# A minibinder for a Burkholderia DUF2218 protein

Our target was a DUF2218 domain-containing protein from Burkholderia.

Target sequence: MTIRIEPGDKREIAETLGRYFEARSIPFHIEEHPADVLHIGFHADGHPAAVTVTFDEDAFAAFAQWDIEQKRLALRRLADEFAEMMAQRSPTAHAGDLHINRF

Starting binder sequence: SNYSGGSSEENIEFFREMAKAYVESIVEEDAEDVAKDALNFARNFFGYYEKEAALVFLETLKSELEKKDLSPEKRKIAARMLKELIKIYKEKLQ

Structure prediction before any mutation:
């Protein structure tokens, strides 16, 4: 398990997503790239898989201005949305996308 | 850009594994759907890693597809997929 992101809001988001895999004992890695793109790599039932997480330009600006409680609620909603996407993912899919309009 | 959450070797190996998985899926699943998935992977991943990883992905796809006894329909879909993937490579990494 590897999350190589500088401390801050994006790392908290990545850690929130990482908890999905940790809870299921799935090895994973999360990498941040320019333009607020996160790549998550993991293995599903013996085959490699990846998810790309992208964000609207305004999503981080809004999140950054929220207080701690607002951020915690937003991260809980994100975790639920991610879990729902993962549950609906085709077992044969190798690539997936999650786009965050707002938290 | 040179983004490495793991080493270059780990990234190259991940791309190789993905290419092999796509070939197995073309054999086993709906080839049109698999091709769309592979194009999505390339659009999301090419340009964020060293060009060697993308080249390994393309070369592995080509060599593994040549080993498979594909129906004429699947062979056409795979050939079109490879052409489109090369286009994405040129757009993102040239």
């Amino acid at each position: 398990m590897t999350i190589r992101i500088e401390p801050g809001d994006k790392r908290e988001i990545a850690e929130t997503l990482g908890r999905y895999f940790e809870a299921r004992s799935i090895p994973f890695h999360i990498e941040e790239h320019p333009a607020d793109v996160l790549h998550i790599g993991f293995h599903a039932d013996g085959h490699p898989a990846a998810v790309t997480v992208t964000f609207d330009e305004d999503a981080f600006a809004a999140f950054a201005q929220w207080d701690i409680e607002q951020k915690r609620l937003a991260l809980r909603r994100l975790a639920d949305e991610f879990a729902e996407m993962m549950a609906q993912r085709s077992p044969t899919a190798h690539a997936g996308d999650l786009h965050i309009n707002r938290f | 850009s040179n983004y490495s959450g793991g080493s270059s070797e780990e990234n190259i190996e991940f791309f190789r594994e993905m290419a092999k998985a796509y070939v197995e899926s073309i054999v086993e699943e709906d080839a049109e759907d698999v091709a769309k998935d592979a194009l999505n992977f390339a659009r999301n991943f090419f340009g964020y890693y060293e060009k060697e990883a993308a080249l390994v992905f393309l070369e592995t796809l080509k060599s593994e597809l040549e080993k498979k006894d594909l129906s004429p329909e699947k062979r056409k879909i795979a050939a079109r997929m490879l052409k489109e993937l090369i286009k994405i490579y040129k757009e993102k990494l040239q």

Every structure and binding outcome here was computed, and none was measured.

## Helix 2 and the target's Thr92 to Ala95 stretch

The first variant paired Glu29Arg with Phe41Met. The binder's Glu29, in a loop, rested against target Thr92, while Phe41, in helix 2, only grazed target Ala95. When both substitutions were made, predicted binding went down sharply. No reliable bound structure emerged, so there were no new contacts to inspect, and neither substitution could be blamed alone. The starting design remained the current lead.

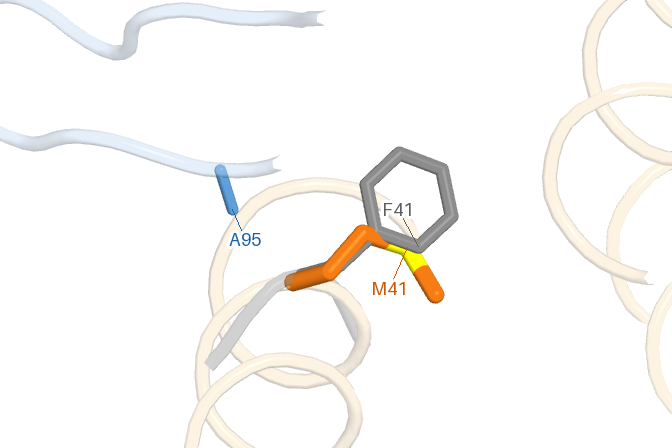
Phe41Met is laid onto the earlier pose near target Ala95, with the old side chain gray, the new one orange and the target blue. These views use one predicted model apiece and draw its polar contacts as dashes; the text follows the consensus of the predictions, so the two can differ.

Next came Tyr3Asp with Phe41Tyr. Tyr3, in the binder's N-terminal loop, brushed target His33 and Pro34, much as Phe41 brushed target Ala95. With this pair in place, modelled binding was weaker than for the current lead. Asp3 found no lasting partner, while Tyr41 hydrogen-bonded to target His39 and lay against Ala50 and Ala95. Meanwhile, binder Asn44 lost its backbone hydrogen bond to that histidine, and binder Tyr48 lost its packing there. The added hydroxyl may have disturbed its neighbors, though Asp3 could also have been responsible.

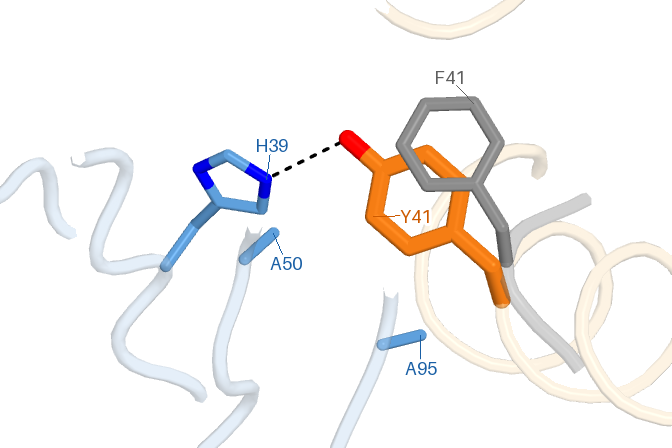
Phe41Tyr is shown with target His39, Ala50 and Ala95.

Asp37Arg changed a helix 2 residue that hydrogen-bonded to the backbone of target His94 and Ala95 and also leaned on Ala95. Its predicted effect on binding was strongly negative, and the binder could no longer be placed with confidence. A short carboxylate can accept hydrogen bonds from backbone amides, a job that the long, positive arginine probably could not take over.

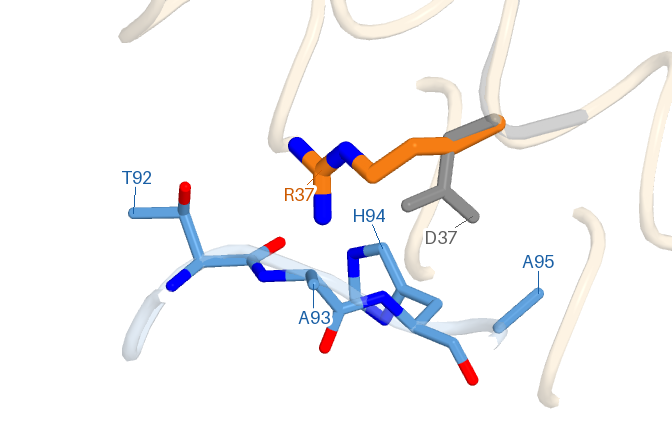
Asp37Arg is overlaid on the earlier pose beside target Thr92, Ala93, His94 and Ala95.

What about Phe41Leu alone, at that light contact with target Ala95? This variant was predicted to perform on par with the current lead. Leu41 settled against Ala95, binder Glu10 and Asn11 gained polar contacts with target Arg4, and binder Tyr48 gained a backbone hydrogen bond to target His33. In exchange, binder Glu17 left target Pro48, and binder Asn44 lost its bond to target His39. Position 41 apparently did not need an aromatic ring, but the substitution was not kept.

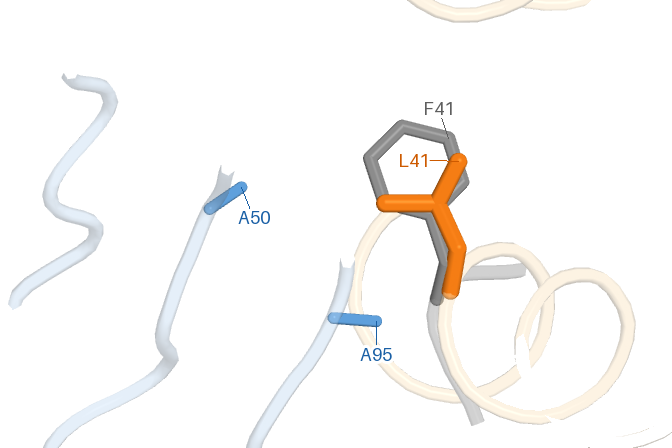
Phe41Leu is shown with target Ala50 and Ala95.

## The surfaces around target His39 and Pro48

Tyr48Lys replaced a helix 2 ring that lay against target His33 and His39. For this variant, computed affinity declined steeply, and no convincing complex formed. A flexible, charged lysine was presumably a poor stand-in for a flat ring beside those histidines.

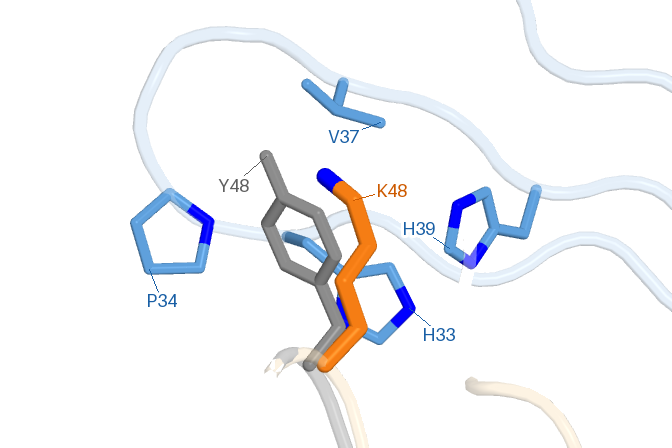
Tyr48Lys is laid onto the earlier pose among target His33, Pro34, Val37 and His39.

Over in helix 1, the binder's Phe14 covered target Gly41 and Ala50. Bearing Phe14Ile, the binder was expected to bind far less strongly, and its position on the target became uncertain. Glycine and alanine leave an open patch on a sheet, which a broad ring can cover. Isoleucine is also hydrophobic, but its shorter, branched shape probably fitted that patch poorly.

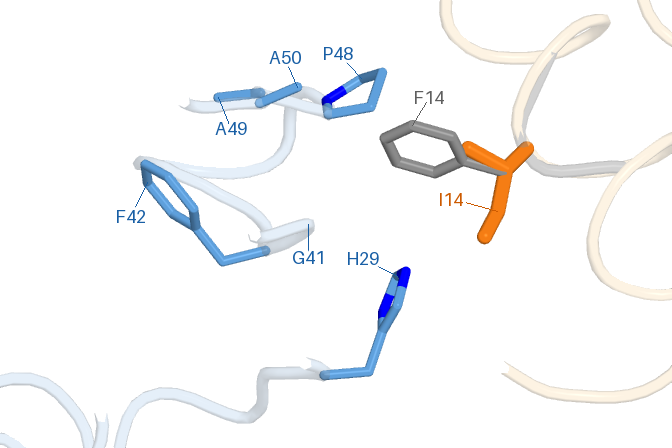
Phe14Ile is overlaid on the earlier pose near target Gly41, Ala50 and their neighbors.

Tyr3Leu then came with Tyr22Asp. The binder's Tyr3 skimmed target His33 and Pro34, and Tyr22, in helix 1, pressed against target His94. Once these substitutions were made, predicted binding went down a long way, leaving no trustworthy complex. Losing the ring against His94 was a plausible cause, although this variant could not separate it from the loop change.

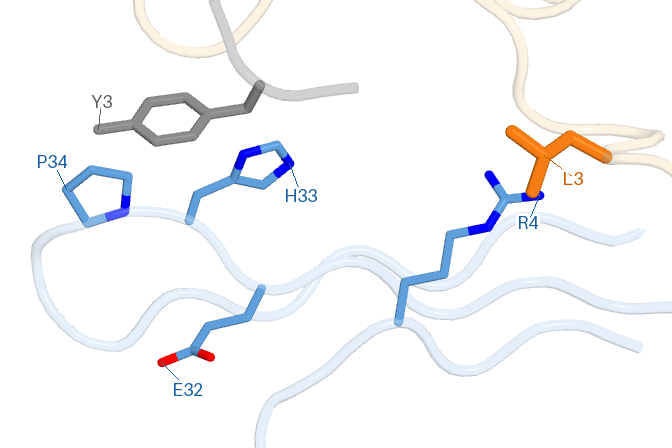
Tyr3Leu is laid onto the earlier pose with target Arg4, Glu32, His33 and Pro34.

Another variant combined Tyr3Met, at that same glancing contact, with Glu17Val. Glu17, in binder helix 1, hydrogen-bonded to target His43 and rested on Pro48. With both in place, modelled binding was much weaker than for the current lead. No dependable arrangement was found. Valine's side chain cannot make that hydrogen bond and is less suited to a helix, so it may have contributed, but Met3 could not be cleared.

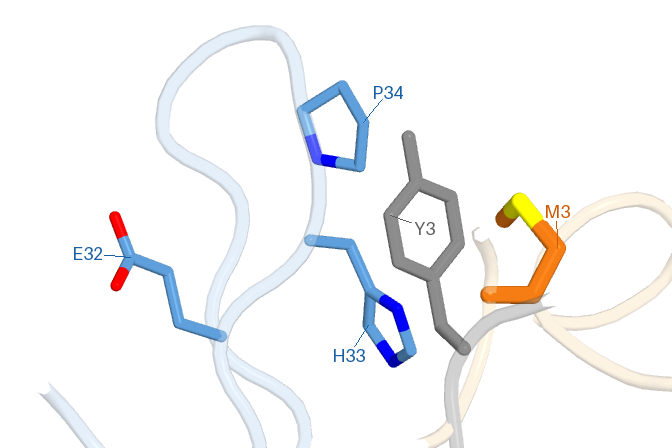
Tyr3Met is overlaid on the earlier pose beside target Glu32, His33 and Pro34.

Back in helix 2, Phe41Asp replaced the ring that just reached target Ala95. The computed effect on binding was heavily negative, with no credible bound structure. So faint a contact hardly explained the loss. Since leucine had been tolerated, this position may have supplied hydrophobic packing, perhaps within the binder itself, that a small charged side chain could not.

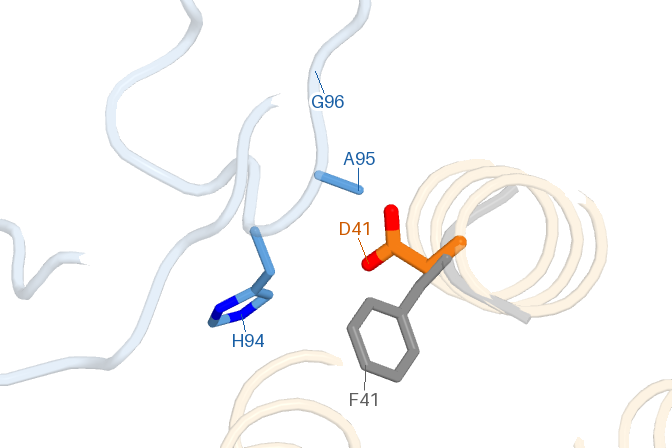
Phe41Asp is laid onto the earlier pose near target His94, Ala95 and Gly96.

Glu17Lys with Phe41Asn revisited the glutamate that met target His43 and Pro48 and the ring near target Ala95. In the prediction, this variant performed far worse than the current lead and had no well-defined place on the target. Reversing the charge beside His43, making position 41 small and polar, or both could have caused that.

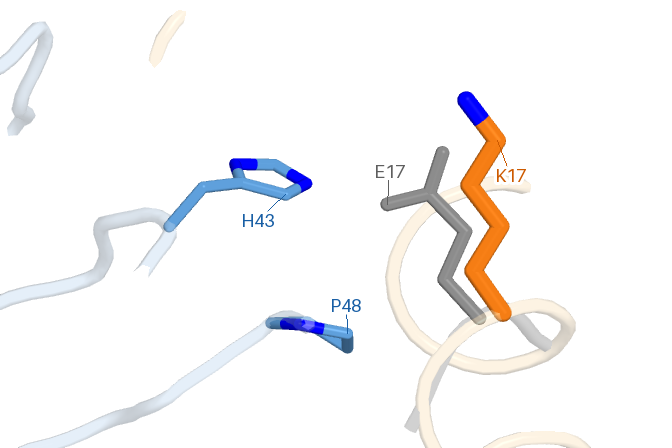
Glu17Lys is overlaid on the earlier pose with target His43 and Pro48.

## The N-terminal loop and the target's strands

Gly5, in the binder's N-terminal loop, made a backbone hydrogen bond to target Arg4. For the Gly5Pro variant, predicted affinity held steady. Pro5 kept no regular contact with the target, which suggested that the original bond had been worth little. The current lead stayed as it was.

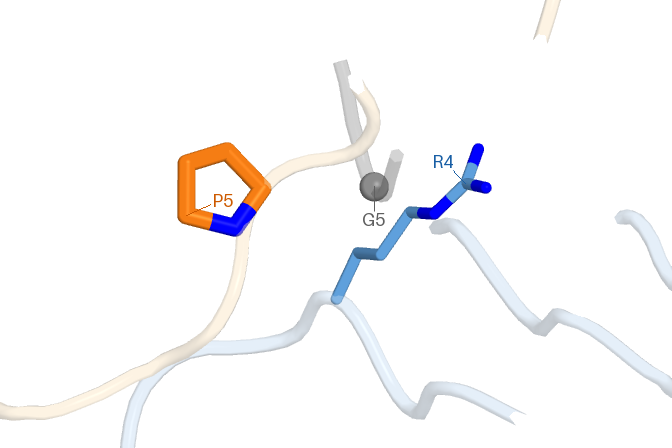
Gly5Pro is shown near target Arg4, with the old binder laid onto the new pose.

Tyr22Gln and Tyr48Phe together altered the binder tyrosines that lay on target histidines, the first on His94 and the second on His33 and His39. Carrying both, the binder was modelled to bind much less strongly, and no reliable complex appeared. The missing ring at 22 or the missing hydroxyl at 48 might have mattered, but neither was tested alone.

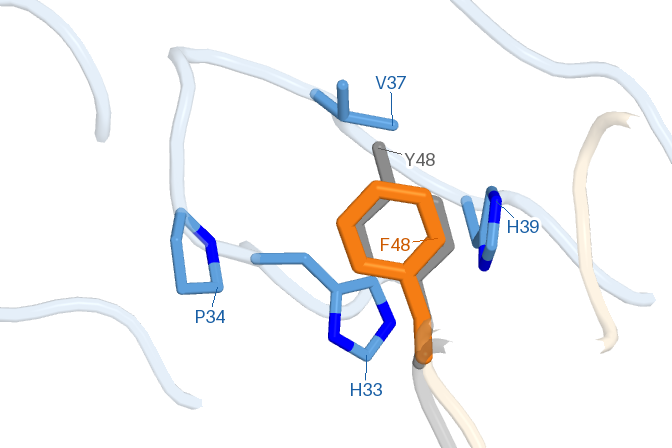
Tyr48Phe is laid onto the earlier pose among target His33, Pro34, Val37 and His39.

Then came Asn11Asp with Phe41Glu. Asn11, in binder helix 1, scarcely reached target Glu31, and Phe41 had its slight contact with target Ala95. When the pair was introduced, predicted binding went down. The binder shifted: Asp11 formed a salt bridge with target Arg4 and a hydrogen bond with Thr2, while Glu41 only grazed target His39, Gly41 and Ala50. Binder Tyr3 picked up target Arg4, Ile5 and Glu6, but binder Glu17 let go of target His43 and Pro48, and binder Met18 left target His94. The new contacts apparently did not repay those lost along helix 1.

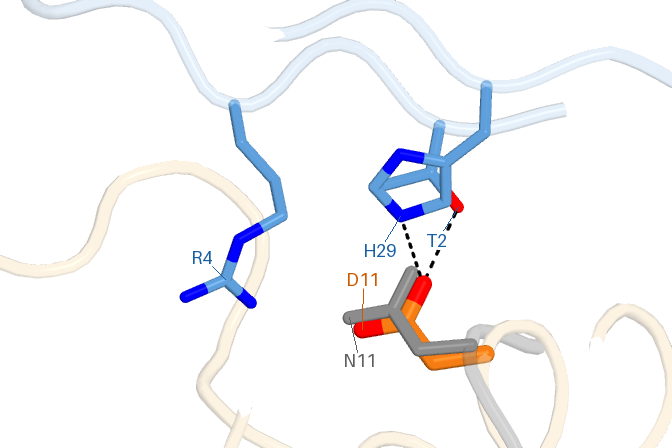
Asn11Asp is shown with target Thr2, Arg4 and His29, with the old binder laid onto the new pose.

Phe45, in binder helix 2, sat against target His39 and Ala50. With Phe45Trp in place, computed binding was far stronger than for the current lead. Trp45 kept those contacts, extended to target Ile40 and hydrogen-bonded to target Thr52. The larger indole probably covered the strands more fully while offering its NH to the threonine. This variant became the current lead, and Trp45 was carried forward.

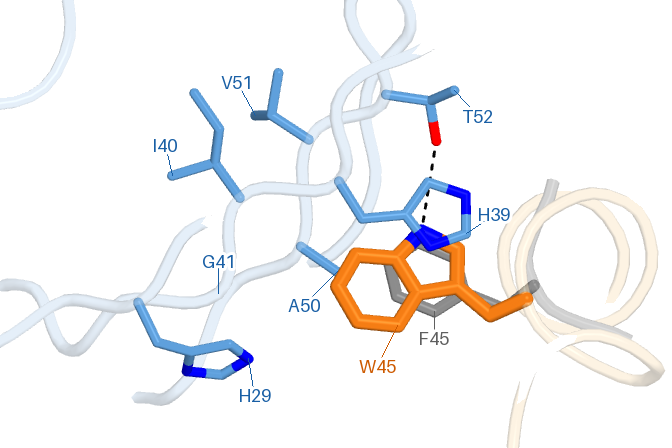
Phe45Trp is shown with target His39, Ile40, Ala50, Thr52 and nearby residues.

On that background, Asn2His changed a binder loop residue with no persistent target contact. The predicted effect on binding was neutral. His2 merely brushed target Arg4, likely too lightly to matter, and it was not retained.

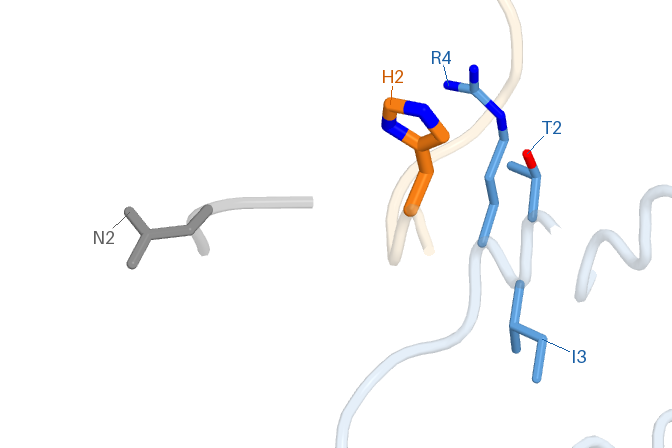
Asn2His is shown near target Thr2, Ile3 and Arg4, with the old binder laid onto the new pose.

Ala21Ile arrived together with Tyr48Ser. Ala21, in binder helix 1, sat against target Pro48, and Tyr48 now touched target His33, Pro34 and His39. This variant was predicted to perform much worse than the current lead, and it could not be placed reliably. Isoleucine may have crowded the proline, or serine may have left the histidines uncovered.

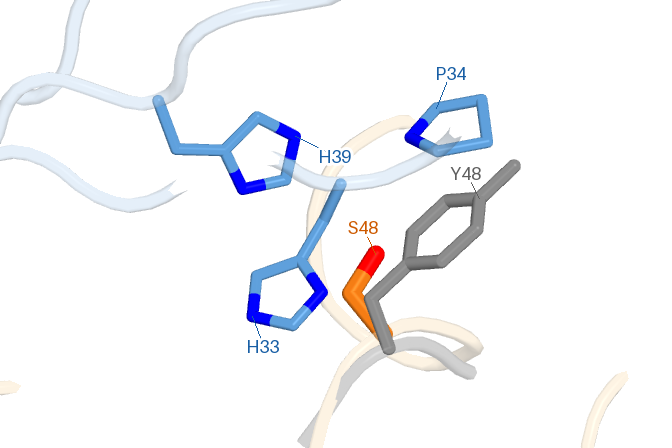
Tyr48Ser is overlaid on the earlier pose beside target His33, Pro34 and His39.

Tyr48Gln, on its own, replaced that same ring against target His33, Pro34 and His39. For this variant, modelled affinity declined. Gln48 still lay against both histidines and made a backbone hydrogen bond to His33, but it no longer reached Pro34, and binder Asn44 and Tyr49 lost their hydrogen bonds to target His39. The tyrosine ring had perhaps helped hold that neighborhood in position.

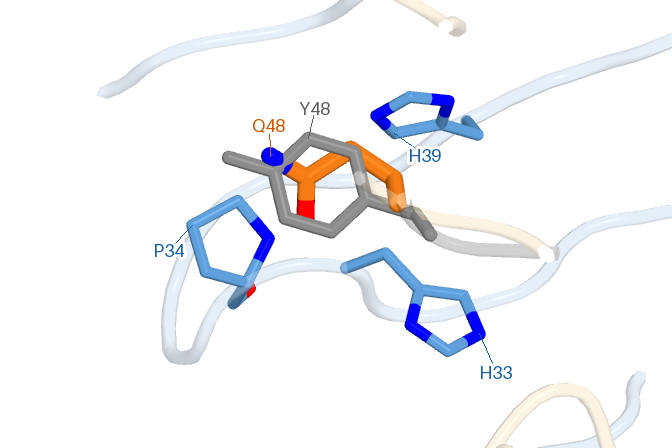
Tyr48Gln is shown with target His33, Pro34 and His39.

Gly6Leu was paired with Ile86Thr. Gly6, in the binder's N-terminal loop, now made only faint contact with target Arg4 and Glu31, and Ile86, in helix 4, had no stable target contact. Bearing both substitutions, the binder was predicted to bind more strongly. Leu6 rested on target His29, while Thr86 still had no regular partner on the target. Binder Asn2 now lay against target Phe28 and made a backbone-to-backbone hydrogen bond with target Ile30, and binder Tyr3 reached target Ala14. Leucine may have settled the loop along the strand, although its contribution was not isolated. Both substitutions were kept.

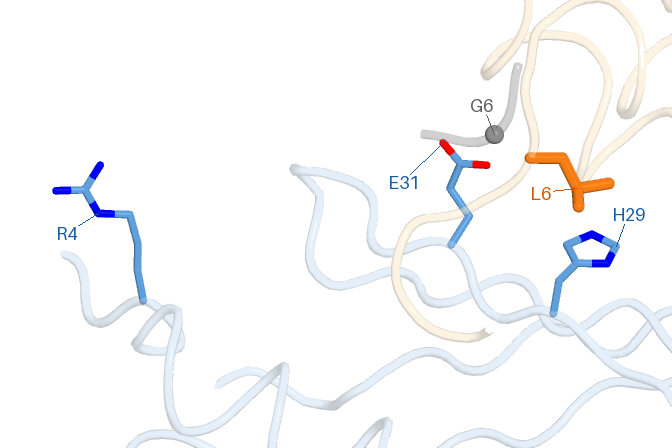
Gly6Leu is shown with target Arg4, His29 and Glu31.

## The whole interface

The best design overall carried Gly6Leu, Phe45Trp and Ile86Thr. Its predicted binding was far better than that of the starting design, and its interface was modelled with confidence.

Final binder sequence: SNYSGLSSEENIEFFREMAKAYVESIVEEDAEDVAKDALNFARNWFGYYEKEAALVFLETLKSELEKKDLSPEKRKIAARMLKELTKIYKEKLQ

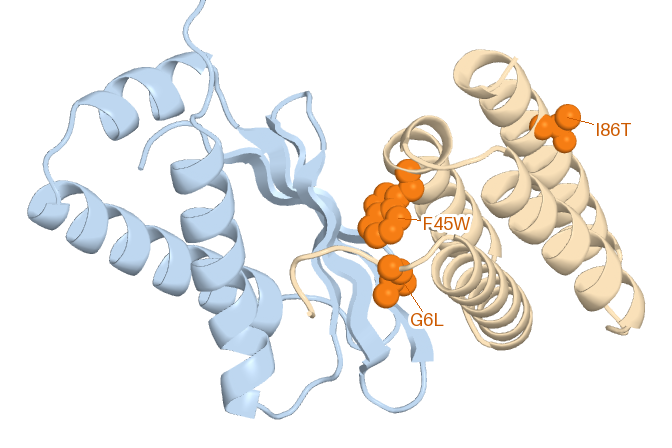
The whole final complex is shown with the target pale blue, the binder pale orange and the side chains that differ from the start as orange spheres.

So what did this target want? The predictions favored broad aromatic side chains over its strands: tryptophan at binder position 45, reaching target Ile40 and Thr52; phenylalanine at 14, over target Gly41; and tyrosine at 48, against target His33 and His39. They also favored aspartate at 37, facing the backbone of target His94 and Ala95, and a hydrophobic phenylalanine or leucine at 41.

The case for keeping binder Glu17, Ala21, Tyr22 and Glu29 was less direct, since each was changed only in a pair. Binder Asn44 and Tyr49, never substituted, supplied hydrogen bonds to target His39. The favored design also laid its N-terminal loop along target Phe28 to Ile30, with leucine at 6, accompanied by threonine at 86.

The predictions argued against arginine at 37, aspartate at 41, isoleucine at 14, and lysine or glutamine at 48. Nor did they reward new contacts that came at the expense of existing ones around target His39, His43 and Pro48.